Q: What is the target, and where does the binder sit?

A: It is methylmalonyl-CoA epimerase from a Chloroflexota bacterium, possibly just one domain of it. The binder, a nanobody, is modelled against a site of helices, strands and loops, where hydrophobic side chains lie beside charged ones. All structures and binding effects here are computed estimates that experiments would have to confirm.

Q: Here is the target sequence: MKVEKVDHISIAVRDLEAAVERWQAMLGLQVARRYRDEEGEKINVAQFQVGETIIELMEPTSPDSEVQKFLDRRGEGIMLLSLRVEDCKQALQELQGKGAVVIDQEPRRFGEARFGFVHPKSFNGVLLELISGT

And here is the starting nanobody: QVQLQESGGGLVQAGGSLRLSCAASGSLSDDMSVGWYRQAPGKQRELVAAIYTEWFSRYANSVKGRFTISRDNAANTVYLQMNSLKPEDTAVYYCNVIEFLGPVEYVDYWGQGTQVTVSS

Computed backbone of the complex, before any changes:
Amino acid sequence: MKVEKVDHISIAVRDLEAAVERWQAMLGLQVARRYRDEEGEKINVAQFQVGETIIELMEPTSPDSEVQKFLDRRGEGIMLLSLRVEDCKQALQELQGKGAVVIDQEPRRFGEARFGFVHPKSFNGVLLELISGT
Amino acid sequence: QVQLQESGGGLVQAGGSLRLSCAASGSLSDDMSVGWYRQAPGKQRELVAAIYTEWFSRYANSVKGRFTISRDNAANTVYLQMNSLKPEDTAVYYCNVIEFLGPVEYVDYWGQGTQVTVSS
Repeated sequence: MKVEKVDHISIAVRDLEAAVERWQAMLGLQVARRYRDEEGEKINVAQFQVGETIIELMEPTSPDSEVQKFLDRRGEGIMLLSLRVEDCKQALQELQGKGAVVIDQEPRRFGEARFGFVHPKSFNGVLLELISGT
Repeated sequence: QVQLQESGGGLVQAGGSLRLSCAASGSLSDDMSVGWYRQAPGKQRELVAAIYTEWFSRYANSVKGRFTISRDNAANTVYLQMNSLKPEDTAVYYCNVIEFLGPVEYVDYWGQGTQVTVSS
């Protein structure tokens, strides 16, 4: 596989608007995009464009959200790292062949993007996402 | 080596609930991943729910909000609480445990399966 860049870093927060205000005031950033994912991950999201990568703040909208579970067990902080690759399916297959536990053996879709997670055991406890079509 | 035995399957009417149990013959440790898969006749085995870490779980889209995976390491048991059951949930349900031997080596353990049948 070819890793092209860090696509985004996702950060779990307890209060999205308070976090947005703080990041904007302290770092001079402006929110580039907002969205809510009620059916999928049950999150509210605000994104900052930082050079060629995105810093993404995520707040859970339900006790069932994996972001809520992360907050309960690990507190606020970086939850996942997403790396852009040319072909997500091929990259996941390559990692599986190297002995990683691939959580999403068939890539999931979000618009034109294709993505999948890899178990943190193979990456020093980091929840790694591979993404293509961004 | 871990041996897994599922129980709790059976016949239930649509809208009902079932709780599946999976007893492990060896100790379940916190660093093992656990999951439930299902296979309906003529279909491929699919993920239902898994706990990969103490904070990261995944559910099939078709079961989100209705099913809950949990684990009790002291009892060496994995559970699947299945609420608001639908006929399309009819399948053989399999327990899975993943034991990590290193960052690039793991072993899958599978149970024999338990039948769940949801009548309309």

How are they numbered?

A: Sequentially along each chain, without an antibody numbering scheme. Each change is to the nanobody, and each mutant is built from and compared with the best design so far.

Q: The first mutant has F100S and P103F in CDR3. F100 rests on the target's V101, H119 and K121, while P103 lies against its S122 with a backbone hydrogen bond. What happens?

A: It scores far below the start, with no reliable pose. Losing the large ring or the rigid proline could be responsible.

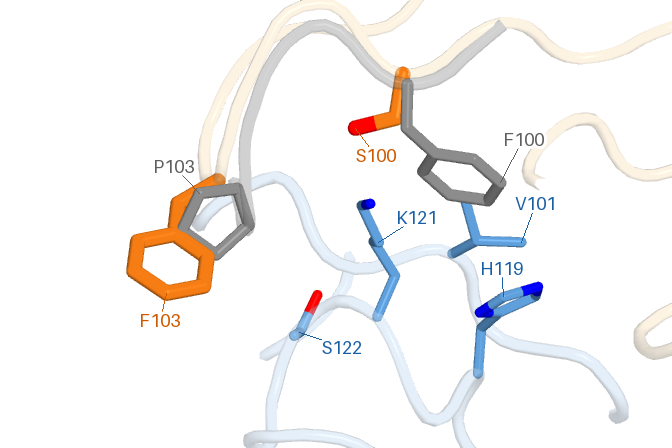
F100S and P103F laid onto the earlier pose near target V101, H119, K121 and S122, with old side chains gray, new ones orange and target residues blue. In every panel, a dashed line is a polar contact in that particular model; the text counts only contacts that most of the models share.

Q: In CDR1, S33 hydrogen-bonds to the target's H119. What about S33E?

A: This also scores far below the start, and its placement is uncertain. Glutamate may be too long, or its charge too costly to bury here.

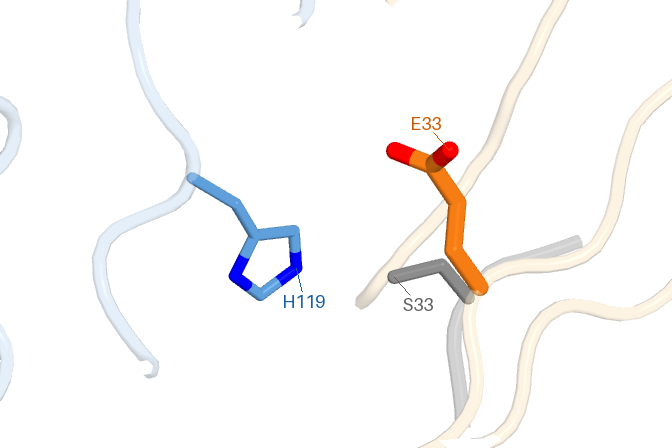
S33E laid onto the earlier pose beside target H119.

Q: Y52E and F56M in CDR2 come with Y106V in CDR3. On the target, Y52 touches I103 and H119, F56 touches I103, F117 and L127, and Y106 covers G99 and V101. How do they fare?

A: Together they score below the start. E52 keeps a backbone hydrogen bond to target H119 but stops packing against it, M56 retains the old contacts and adds E66, and V106 only grazes V101. Reduced aromatic coverage may be the cost.

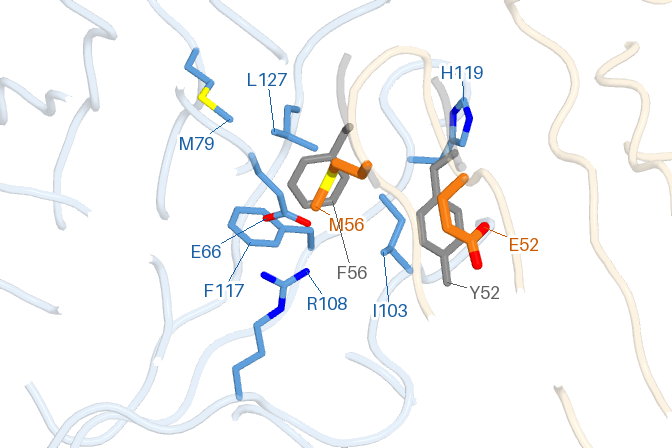
Y52E and F56M with target residues including I103, F117, H119 and L127.

Q: And F56I alone, at that same hydrophobic patch?

A: It scores above the start and becomes the best design so far. I56 keeps the target's I103 and L127 but leaves F117, and neighboring W55 trades target R73, M79 and L127 for K69. A compact, branched side chain may let the loop settle better, though the contacts alone do not explain the gain.

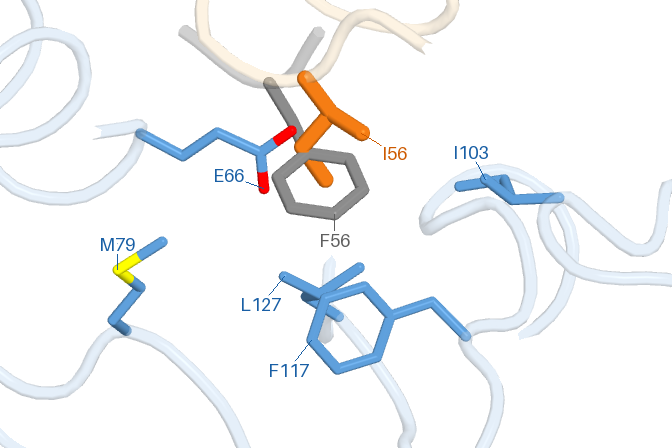
F56I near target I103, F117 and L127.

Q: Next come Y52F, E54F and S57Y in CDR2. Y52 now meets the target's V101, I103 and H119, E54 lies against its R73, and S57 just brushes its E66. What is the result?

A: The mutant scores above the best design so far, and all three changes carry forward. F52 keeps the same contacts, F54 spans target R73 and R74, and Y57 packs against K69 with a backbone hydrogen bond to E66. The nanobody's D30 also gains a salt bridge to R73. Rings plausibly suit the long stems of these basic residues, but no one change can take the credit.

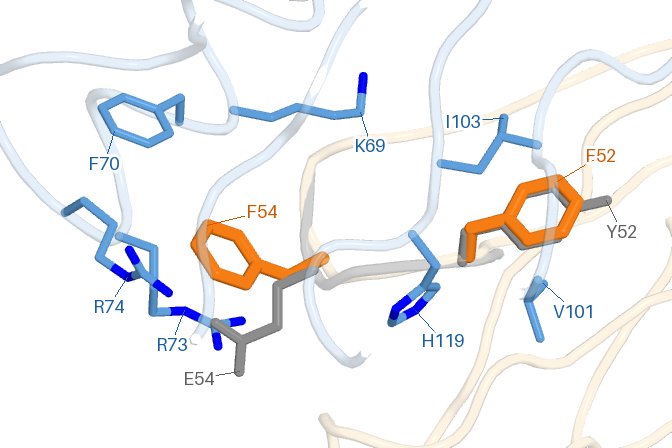
Y52F and E54F with target R73, R74, V101, I103 and H119.

Q: T53, in CDR2, is hardly in contact with the target's H119. What does T53K do?

A: It scores far below the best design so far and yields no dependable pose. A long, positive side chain may crowd the loop or be repelled by the basic site.

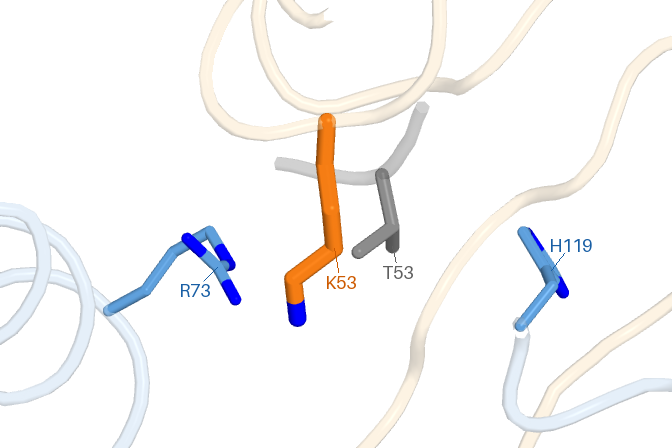
T53K near target R73 and H119.

Q: What about Y57T, where the tyrosine meets the target's E66 and K69?

A: That scores below the best design so far. The backbone bond to E66 survives but the K69 packing disappears, suggesting that the ring contributes.

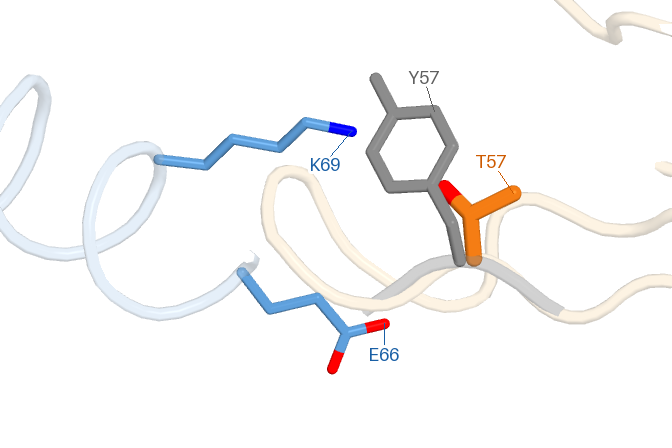
Y57T beside target E66 and K69.

Q: F54 lies across the target's R73 and R74. How does F54W compare?

A: It scores about level, so F54 stays. Tryptophan also reaches target K69 and F70, but the extra contact brings no clear predicted benefit.

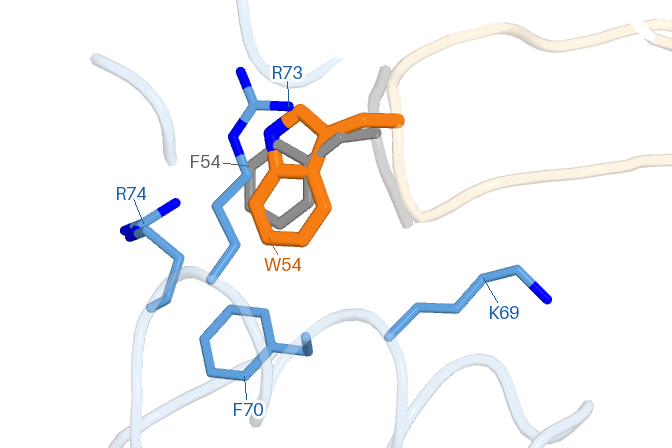
F54W with target K69, F70, R73 and R74.

Q: Now W55K in CDR2 joins I98V and V104F in CDR3. W55 touches the target's K69, F70 and L127, I98 its V101, and V104 its G99. What follows?

A: The mutant scores far below the best design so far, without a trustworthy pose. Lysine in a partly hydrophobic spot beside target K69 is a plausible cause, though the other changes may contribute.

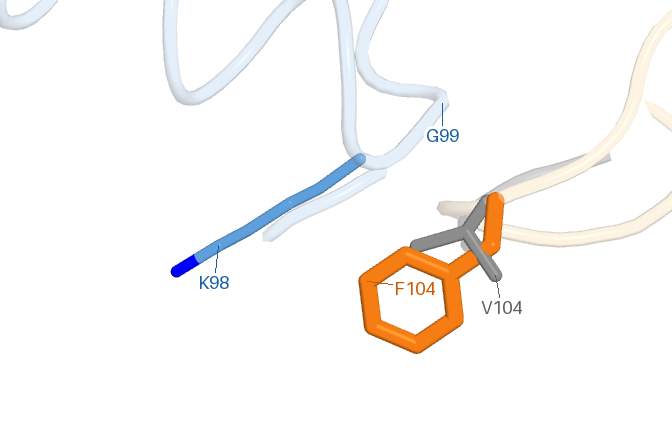
V104F laid onto the earlier pose near target K98 and G99.

Q: Suppose F52Y and I56F restore the starting residues, alongside V104I. F52 touches the target's V101, I103 and H119, I56 its I103 and L127, and V104 its G99.

A: This scores far below the best design so far. F56 adds target M79 and F117, and I104 still meets G99, but Y52 loses V101. The nanobody's D30 salt bridge to R73 and D31 contact with K121 also go. The bulkier residues may shift the fit at the expense of CDR1.

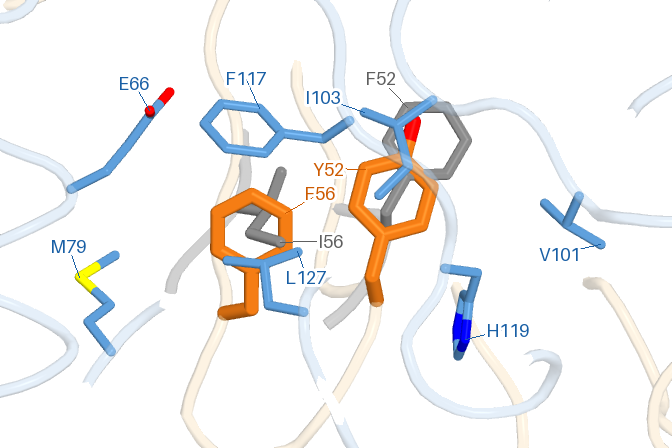
I56F and F52Y with target M79, V101, I103, F117, H119 and L127.

Q: What about F52M, F54L and Y57L? These rings meet the target around H119, R73 and K69, respectively.

A: They score far below the best design so far, and no convincing pose emerges. Hydrophobicity alone seems insufficient, so flat ring surfaces may matter at one or more of these positions.

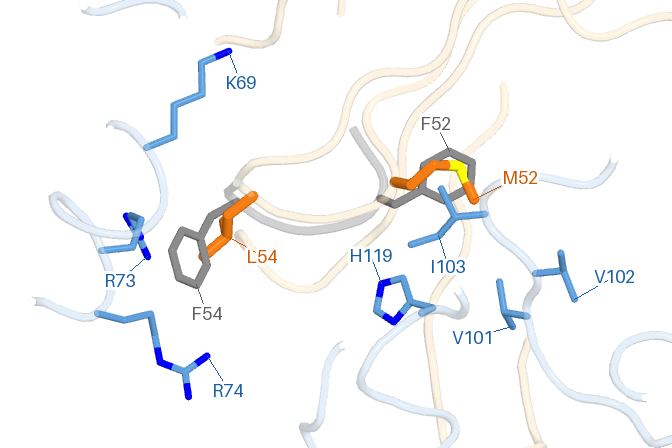
F52M and F54L near target R73, R74, V101, I103 and H119.

Q: And F52Y with Y57T, changing the rings against the target's H119 and K69?

A: The pair scores far below the best design so far. Y52 gains a hydrogen bond to the backbone of target I103 but loses V101, and T57 lacks K69. Since Y57T alone costs less, the added hydroxyl at 52 is probably unfavorable despite its bond.

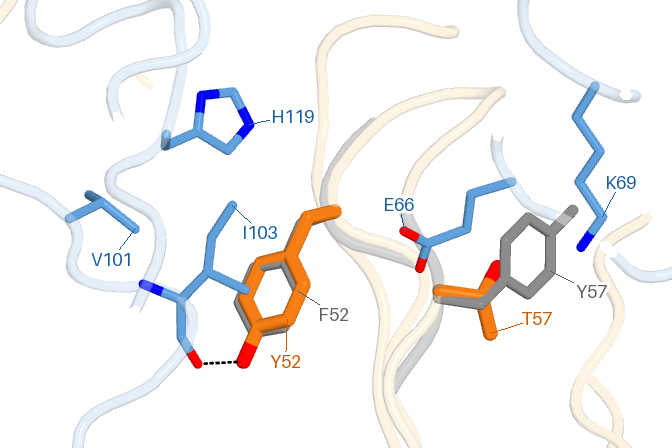
F52Y and Y57T with target E66, K69, V101, I103 and H119.

Q: V104 rests on the target's G99. How does V104T do?

A: It scores roughly even with the best design so far, and valine stays. Threonine only skims target K98 and G99, so this position seems to tolerate a polar residue of similar shape.

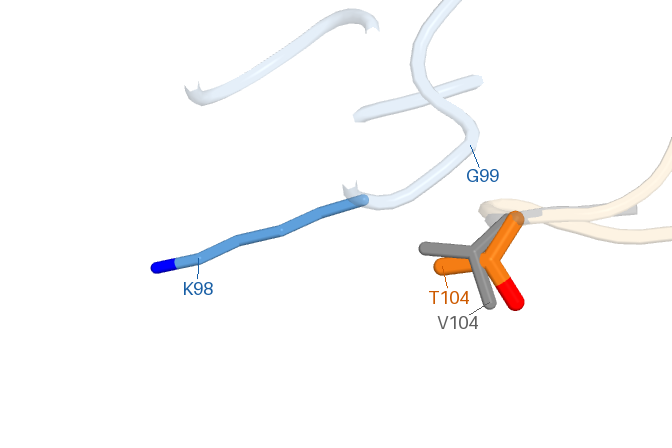
V104T beside target K98 and G99.

Q: Consider F52Y, W55R and R58I in CDR2. F52 and W55 sit around the target's H119 and F70. R58 forms salt bridges with its E66 and D104 and touches I103, though close to the like-charged R108.

A: The mutant scores far below the best design so far and has no credible pose. It removes salt bridges, puts a positive charge near target K69 and restores the hydroxyl at 52, and any of these could hurt.

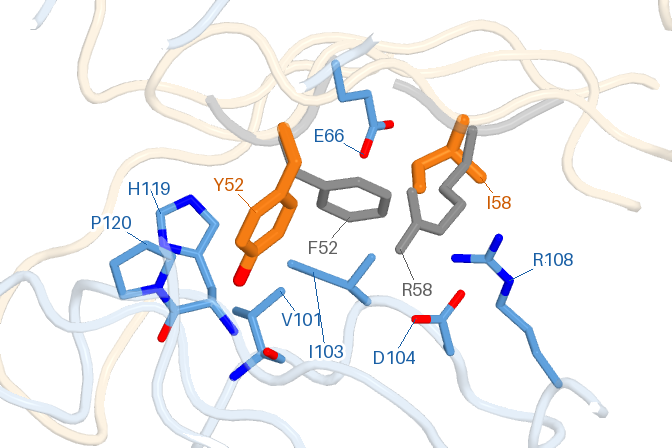
R58I and F52Y laid onto the earlier pose near target E66, I103, D104, R108 and H119.

Q: In CDR3, I98 touches the target's V101 and P103 holds its S122. What do I98M and P103T give?

A: They score far below the best design so far. M98 still meets target V101, although F52 no longer does. T103 loses the backbone hydrogen bond and only brushes target K121, S122 and N124. Proline may hold the loop in shape for that bond, but its effect is not isolated.

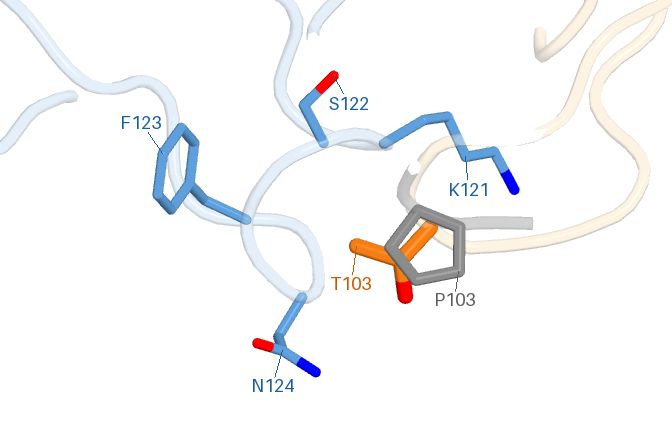
P103T near target K121, S122 and N124.

Q: What about R58Y alone, at the arginine bridging the target's E66 and D104?

A: It scores far below the best design so far. Y58 touches target Q105 instead, both salt bridges vanish, and the nanobody's I98 loses V101. The charge pairing apparently outweighs any repulsion from target R108.

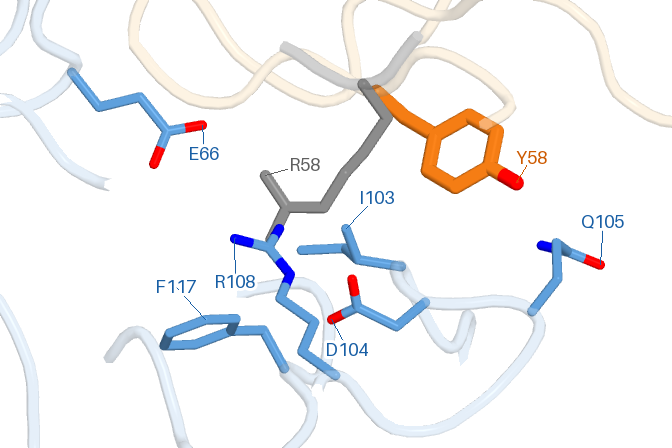
R58Y with target E66, D104, Q105 and R108.

Q: F100 covers the target's V101, H119 and K121, and V104 its G99. How do F100N and V104Y fare?

A: They score far below the best design so far, with no reliable placement. As with F100S, a small polar residue replaces the ring, hinting that it matters, though tyrosine could also crowd position 104.

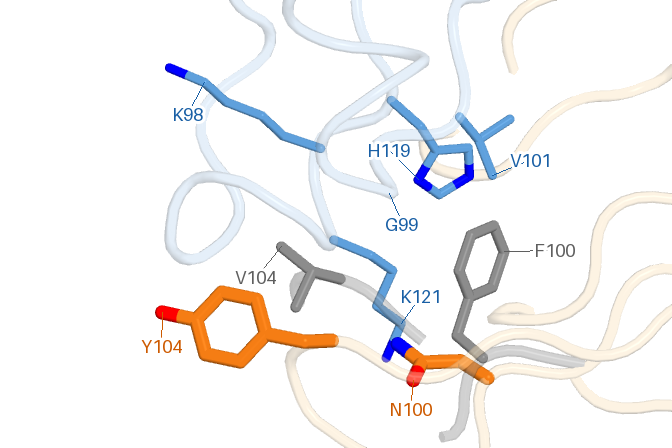
F100N and V104Y laid onto the earlier pose near target G99, V101, H119 and K121.

Q: And S33A with W55Y? S33 hydrogen-bonds to the target's H119, and W55 touches its K69, F70 and L127.

A: This scores above the best design so far, and both changes are kept. A33 makes no steady contact, while Y55 keeps all three partners and adds target M79. The smaller ring may fit better, though either change could supply the gain. The serine's bond looks dispensable, which points to size or charge as the trouble with S33E.

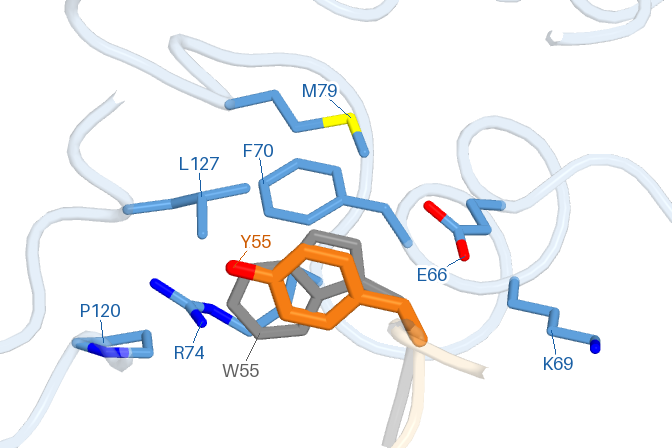
W55Y with target K69, F70, M79 and L127.

Q: Which design is best overall?

A: That last mutant, carrying S33A, Y52F, E54F, W55Y, F56I and S57Y. It scores far above the start, with a confidently predicted interface.

Its sequence is: QVQLQESGGGLVQAGGSLRLSCAASGSLSDDMAVGWYRQAPGKQRELVAAIFTFYIYRYANSVKGRFTISRDNAANTVYLQMNSLKPEDTAVYYCNVIEFLGPVEYVDYWGQGTQVTVSS

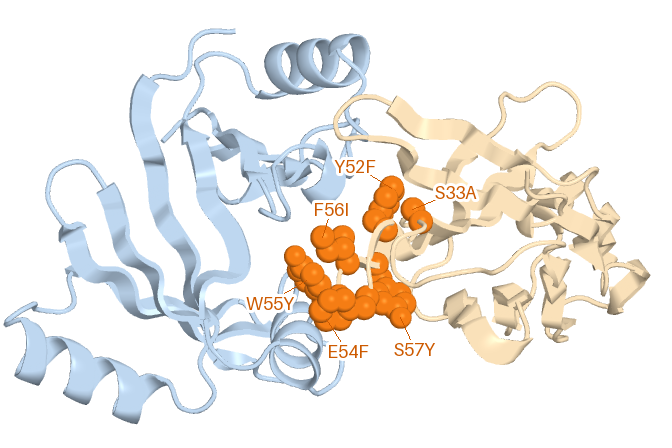
The whole final complex, with the target pale blue, the nanobody pale orange and side chains that differ from the start as orange spheres.

Q: What does this target want from a binder?

A: The predictions favor an aromatic CDR2: phenylalanine at 52 against the target's V101, I103 and H119, a ring at 54 over its R73 and R74, and tyrosines at 55 and 57 around its K69. They favor compact isoleucine at 56 on target I103 and L127, and arginine at 58 for E66 and D104. In CDR1, D30 and D31 pair with target R73 and K121. In CDR3, they support keeping I98, F100 and Y106 around target V101, and P103 at S122, although these are changed only in combinations.

They argue against glutamate at 33, lysine at 53, a hydroxyl at 52 and losing the arginine at 58, and less directly against positive charge at 55 or small polar residues at 100. Extra bulk or an extra hydrogen bond does not by itself improve predicted binding.